Designing a minibinder against a Nitrospinota Lcl C-terminal domain-containing protein

The target is an Lcl C-terminal domain-containing protein from Nitrospinota.

Target sequence, possibly a single domain of the protein: MADEERFVDNGDGTVTDRKTGLMWKKTDTMIDLKKWVNYQESADYVRELREQKFAGYDDWRLPTQDEAKSIYDKAYSLTDKFGKTVHISDRFEPGCGFSMMIKLVDGRLRTWVFNIREGTMDNPDGLWTLSEAARAVRVASPPGE

Starting binder sequence: SIEGVKALRREFKNLLRILRRIHLRVEKDGSLSKEEKDKIADAIAEAMNAVRRIIRLLSKKIKAMQ

Predicted complex (target, then binder):
């Protein structure tokens, strides 16, 4: 029998990952903004989620490299905006982009981008000229806190 | 040669930079409709992904040659 479900759709636009204790936004910038984004637009997106207290939370952010990698697994299958397979849980919303913007490390002039079709991490030049997608994340509070 | 492969990879990295700059010019264009801009941006995104794959393959080859 299949294991207990790792990714739980909370019904409020968030998805809980039981394995990592992270909570992800169900939709990404491609779905929400209907455009490809650079780093600044990604940062603005998560800031807006914090200011609006999306789903009641004010701590939305861009993921680290390890956090982005953690939701990638070739056993998962979801359809991106081009109808191609990305390897994240089908609890996320289909029609998303195929990449995830990584939180910029202070003092760096470029960030990383994780590809959810291929499971690869790239370090492209330029923050202004990126053409990617971004997905918000936060640390979920455990039950009883 | 390793130098030849590195030169090829540099050419594809330059192509990637060109595609990113073209994307910005398309977004600023005053003659294209939103639908046209979106279709071109989507095509550019797919092209950039393919170029990144090429760069990754060449990087693997360079590593194997060292």

Every structure here is computed, and every binding outcome is inferred from those predictions rather than measured.

The first design carries the edit R56K, and it is a poorer predicted binder than the start. R56, on the binder's second helix, forms salt bridges with target E118 and D122, and both hydrogen bonds to and rests against target T120. The lysine version cannot be placed reliably on the target. Lysine keeps the charge, so the likely loss is arginine's broad guanidinium group, which can serve several partners at once. The starting sequence remains the working design.

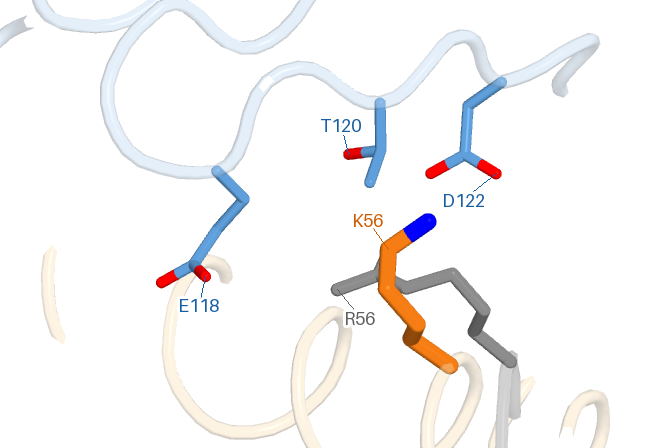
R56K beside target E118, T120 and D122, with the old side chain in gray, the new one in orange and target residues in blue. These views use one predicted model apiece and draw its polar contacts as dashes; some don't hold up in repeat predictions, and the text doesn't count them.

With H23R, on the first helix, the modelled interaction gets stronger. The histidine hydrogen bonds to target S131 and lies against it. Arginine still lies against S131, but its hydrogen bond goes to the backbone of target T129. Its greater reach and flexibility may suit this loop, where a backbone carbonyl makes a natural partner for an arginine. H23R joins the working design.

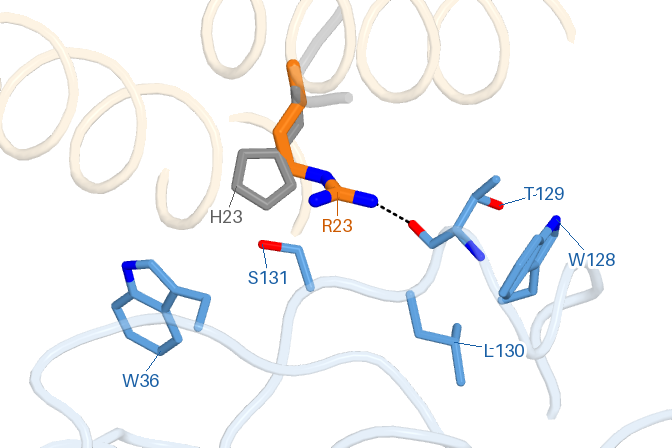
H23R with target W36 and the stretch from W128 to S131.

D42G, on the second helix, gives a much poorer predicted binder. The aspartate hydrogen bonds to target W36, pairs with the charge of target K81, and sits against both K81 and its neighbor F82. Glycine has no side chain to do any of this and tends to loosen a helix, and no dependable binding arrangement emerges for it. The edit is dropped.

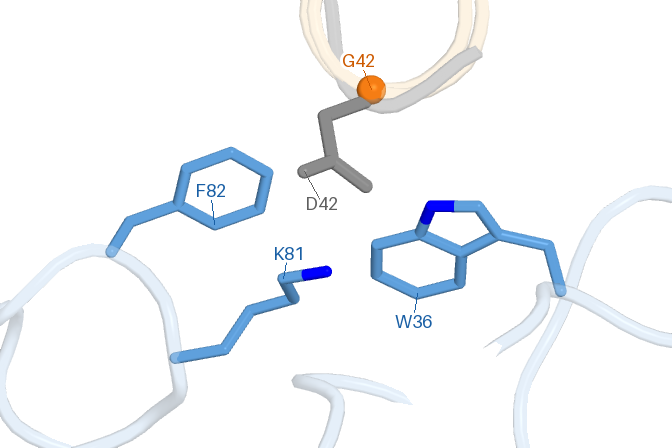
D42G overlaid on the earlier design's pose, with target W36, K81 and F82.

Trying D42I at the same position makes the modelled interaction much weaker, again without a trustworthy pose. Isoleucine offers hydrophobic bulk, but its side chain can neither accept a hydrogen bond from target W36 nor pair with target K81. Taken with the glycine result, this suggests that the site depends on the carboxylate, despite the aromatic rings around it. The binder keeps D42.

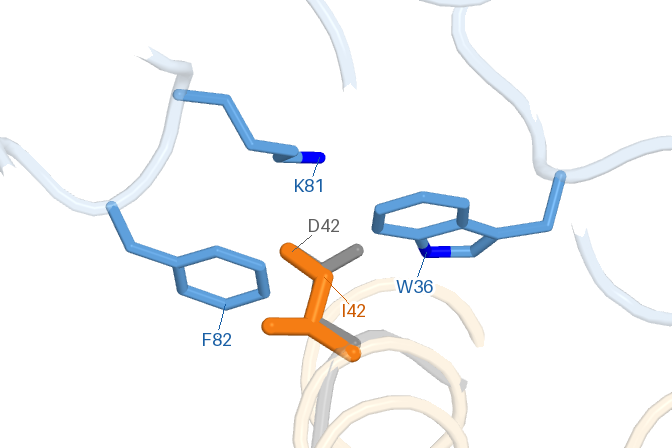
D42I overlaid on the earlier design's pose, next to target W36, K81 and F82.

The next design has A45S and is a far poorer predicted binder. A45, on the second helix, rests against target W36, whereas the serine version has no well-defined placement. One plausible reading is that a hydroxyl is costly to bury beside the tryptophan ring without a hydrogen bond partner. Serine also favors a helix less than alanine does. The alanine stays.

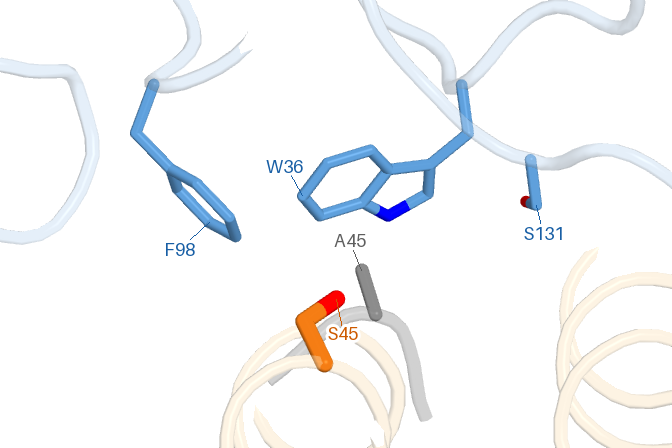
A45S among target W36, F98 and S131.

A41L leaves the modelled interaction essentially unchanged. Alanine at this second-helix position only grazes target W36, and leucine does the same, so the added hydrophobic surface seems to go mostly unused. Elsewhere, binder R20 settles against target D125, with no evident benefit. The edit is not carried forward.

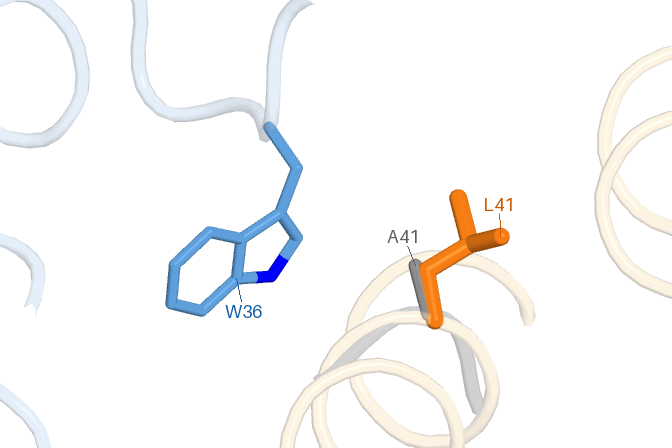
A41L near target W36.

Combining N49V and R52K on the second helix makes the modelled interaction weaker. Valine keeps the asparagine's contact with target F98 but cannot make its hydrogen bond to target N115. Lysine keeps the arginine's salt bridge to target E132 but no longer leans on target P124. Each replacement preserves only part of the original role, and either or both could account for the decline. Neither is kept.

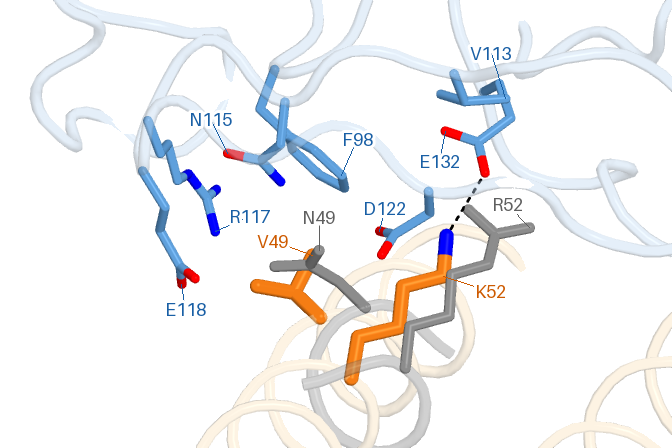
N49V and R52K with target residues including F98, N115, D122 and E132.

A45H produces a poorer predicted binder. The histidine lies against target F98, where alanine lay against target W36. The effects spread along the interface: binder R20 loses its hydrogen bond and packing with target T129, and binder R56 loses its salt bridge to target E118. Making room for the ring probably shifts the binder enough to disturb these contacts. The working design retains A45.

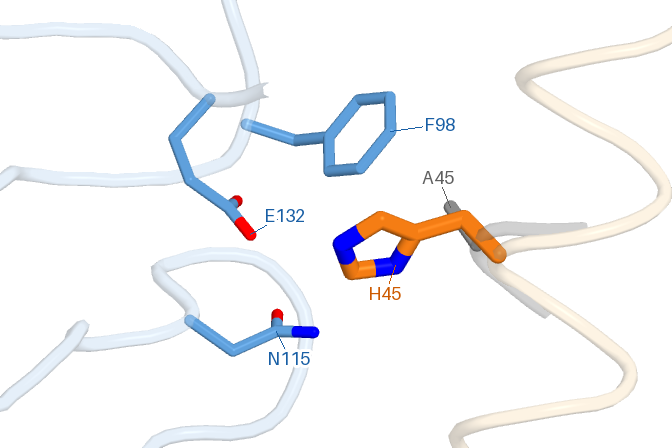
A45H with the old binder overlaid on the new pose, showing target F98, N115 and E132.

With L24M, on the first helix, predicted binding stays about level. Leucine only brushes target T129 in the working design, while the longer, more flexible methionine packs against it. Closer contact with this small loop residue apparently adds little, and L24 stays.

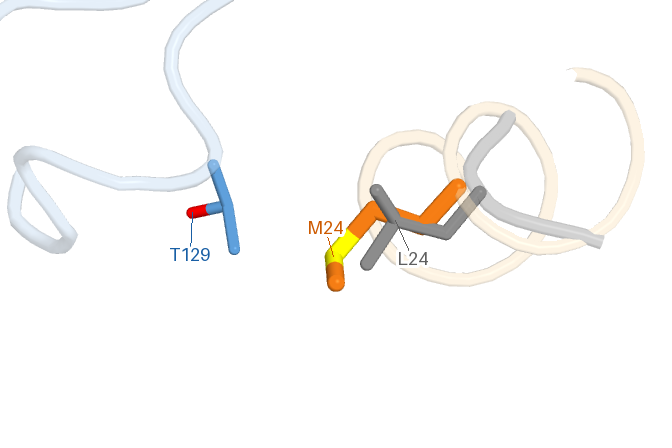
L24M beside target T129.

The design with R20V and E46D is a much poorer predicted binder. On the first helix, R20 forms a salt bridge with target D125 and both hydrogen bonds to and packs against target T129, while valine merely skims target W128 and T129. On the second helix, E46 lies against target F82 and pairs with target K84 and R117, while aspartate hardly reaches R117. Binder D42 also stops packing against target K81. Both new side chains seem too short for the old contacts, even though aspartate keeps its charge. Their effects cannot be separated, and both edits are discarded.

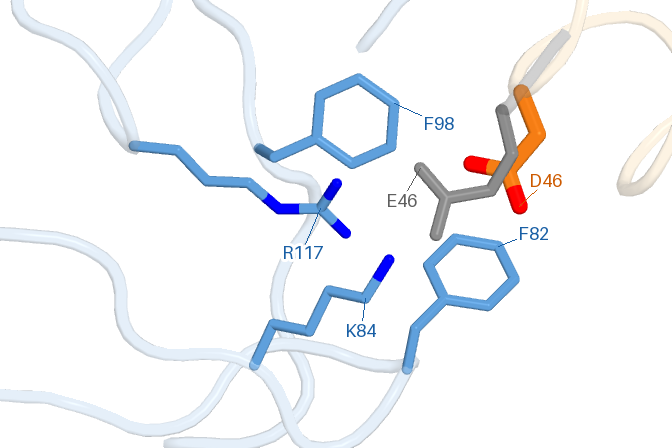
E46D with target F82, K84, F98 and R117.

When R17H and R56K are made together, the modelled interaction gets weaker. R17, on the first helix, has a salt bridge to target D125, and histidine holds no lasting contact there. K56 keeps the packing with target T120 and the salt bridge to target D122, and adds a hydrogen bond to the backbone of target M121, but loses the bridge to target E118. Binder R53 now packs against E118. The decline agrees with the earlier result for R56K alone, so the cost of R17H, if any, is unclear. Both arginines are retained.

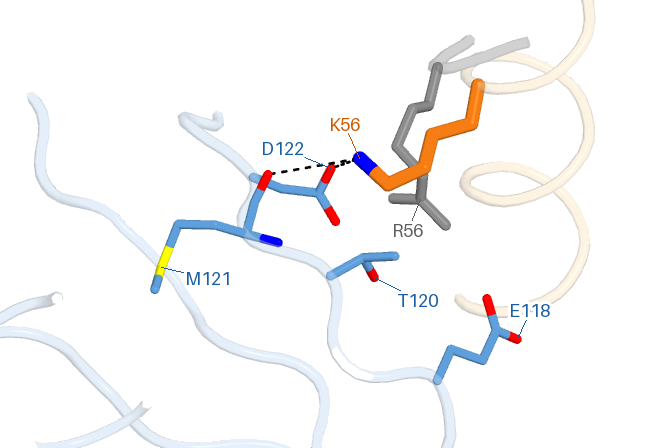
R56K alongside target E118, T120, M121 and D122.

E46G weakens the modelled interaction greatly, leaving the binder without a reliable position on the target. Glycine removes both the side-chain surface that meets target F82 and the negative charge that pairs with target K84 and R117, and it may also destabilize the helix. Because this edit comes alone, it is more direct evidence that E46 matters. The glutamate stays.

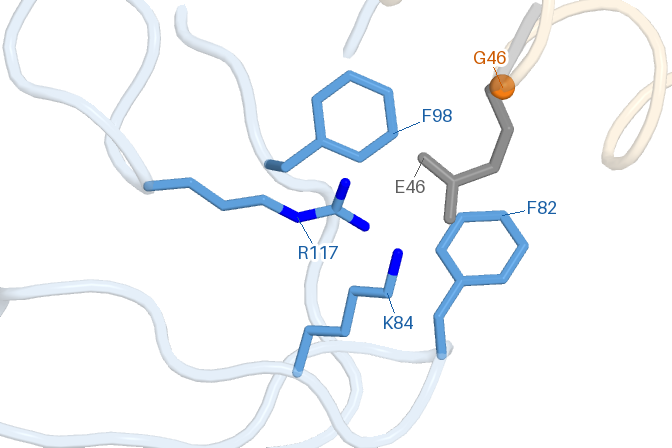
E46G overlaid on the earlier design's pose, with target F82, K84, F98 and R117.

A45M gives a poorer predicted binder. Methionine keeps alanine's contact with target W36 and also reaches target F98 and S131, so the contacts alone do not explain the result. Across serine, histidine and methionine, a reasonable inference is that this position prefers a side chain that is both small and nonpolar, letting the helix sit close to the target. The edit is set aside.

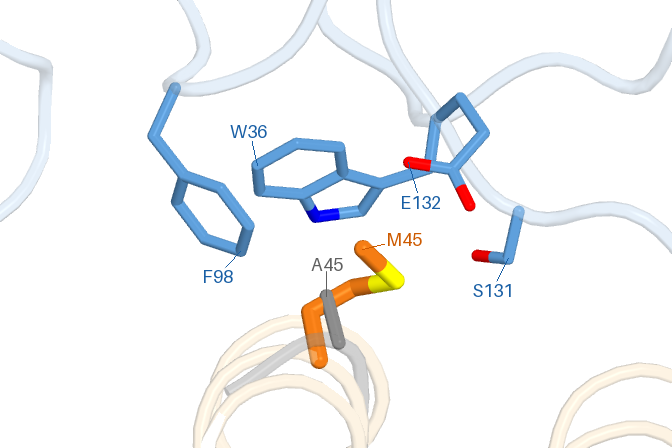
A45M surrounded by target W36, F98, S131 and E132.

Pairing R23G with R52E makes the modelled interaction far weaker, and no credible pose is found. Glycine removes the side chain that hydrogen bonds to the backbone of target T129 and rests on target S131. R52 packs against target P124 and pairs with target E132, so a glutamate there would face a like charge. Both are plausible causes, though this design cannot apportion them. Neither is carried forward.

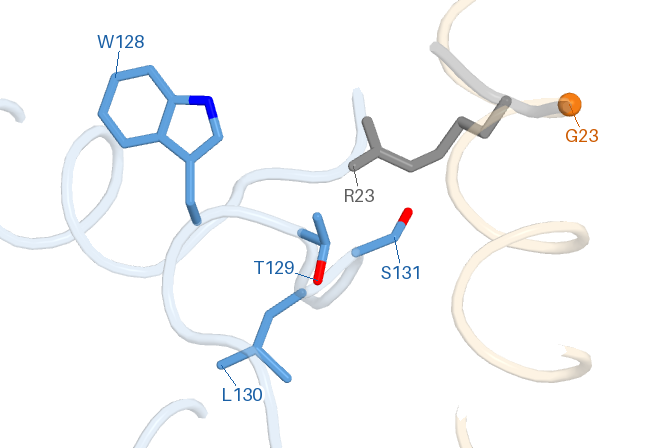
R23G beside target W128, T129, L130 and S131.

The design with A41F and N49D is a better predicted binder. Phenylalanine, like alanine, only grazes target W36. Aspartate preserves the asparagine's contact with target F98 and its hydrogen bond to target N115, and adds a salt bridge to target R117. Binder D42 meanwhile loses its packing against target K81. Adding a complementary charge with almost no change of shape is the more apparent explanation, but neither edit is tested alone, so the gain belongs to the pair. Both enter the working design.

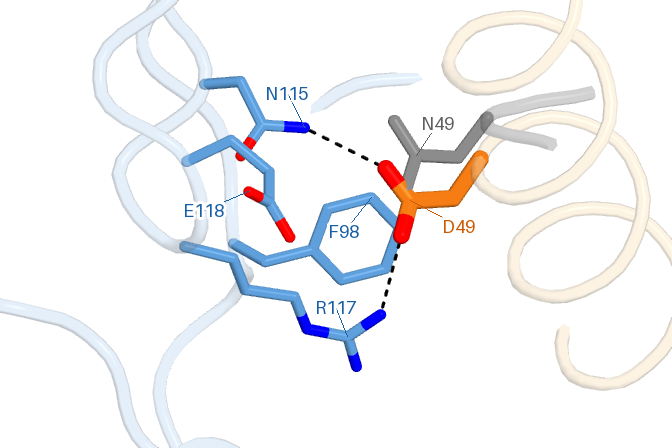
N49D with target F98, N115, R117 and E118.

With M48V, on the second helix, the modelled interaction gets stronger. Neither methionine nor valine is in sustained contact with the target, so the effect appears indirect. Binder L24 now packs against target T129, and binder R52 against target D122 and P124. The smaller, branched valine may change how the helices sit together and present these side chains, though the contacts do not establish that. M48V is carried forward.

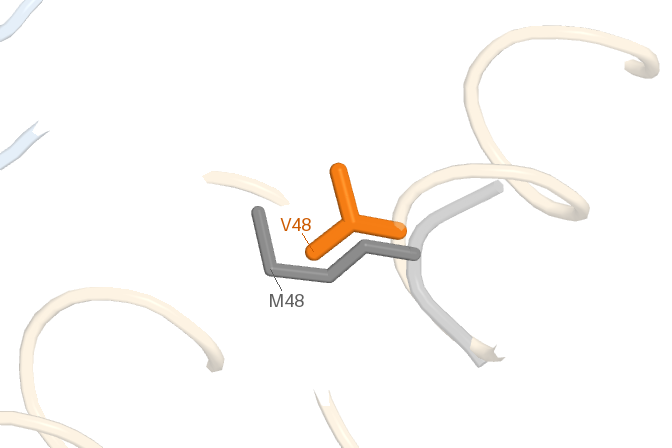
M48V on the binder, with no target residue near enough to be drawn.

E46F yields a poorer predicted binder. An aromatic ring might seem a reasonable partner for target F82, but the phenylalanine makes no consistent target contact. The glutamate's packing with F82 and its salt bridges to target K84 and R117 all disappear, and binder R53 ends up near the like charge of R117. As with glycine, the likely problem is that this basic patch loses a counter-charge. The working design keeps E46.

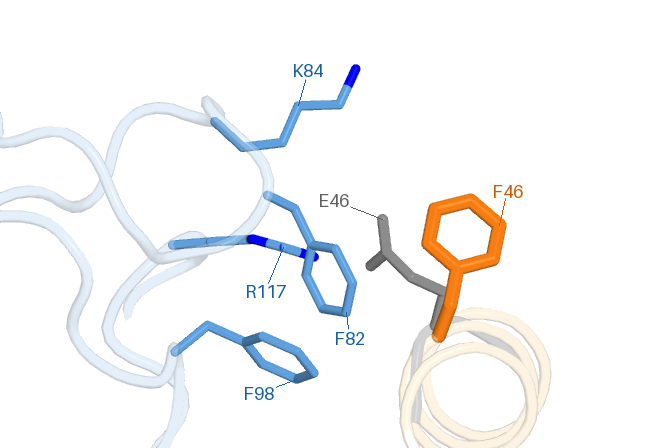
E46F with target F82, K84, F98 and R117.

The best design overall carries H23R, A41F, M48V and N49D. It is a far better predicted binder than the start, and its interface is modelled with confidence.

Final binder sequence: SIEGVKALRREFKNLLRILRRIRLRVEKDGSLSKEEKDKIFDAIAEAVDAVRRIIRLLSKKIKAMQ

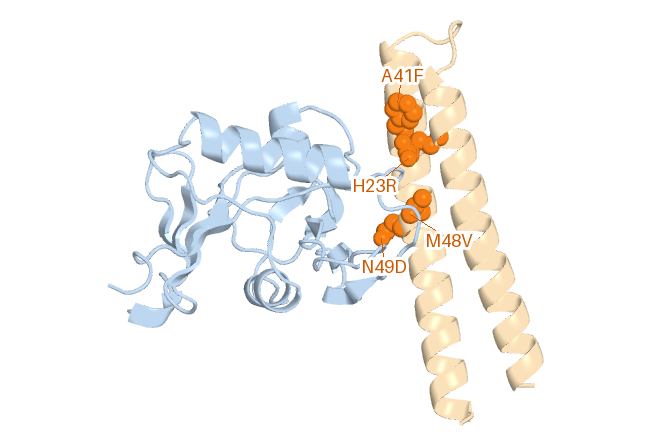
The whole final complex, with the target in pale blue, the binder in pale orange and side chains that differ from the start as orange spheres.

Against this target, the predictions favor a second helix whose binding face runs from acidic to basic. Binder D42 meets target W36, K81 and F82, and binder E46 reaches target F82, K84 and R117. Binder D49, adopted together with F41, engages target F98, N115 and R117, though it sits near the like charge of target E118. Among these acids, binder position 45 does best as a small, nonpolar alanine against target W36. Farther along, binder R52, R53 and R56 answer the acidic patch of target E118, D122 and E132.

On the first helix, the predictions favor long hydrogen bond donors, R20 and R23, along the target loop from D125 to S131. Binder positions 24 and 41 tolerate the hydrophobic swaps tried, and valine at 48 appears to help from outside the interface. The edits to avoid, on this computed evidence, are those that remove the carboxylate at binder position 42 or 46, add bulk or polarity at 45, or exchange arginine for lysine at 56.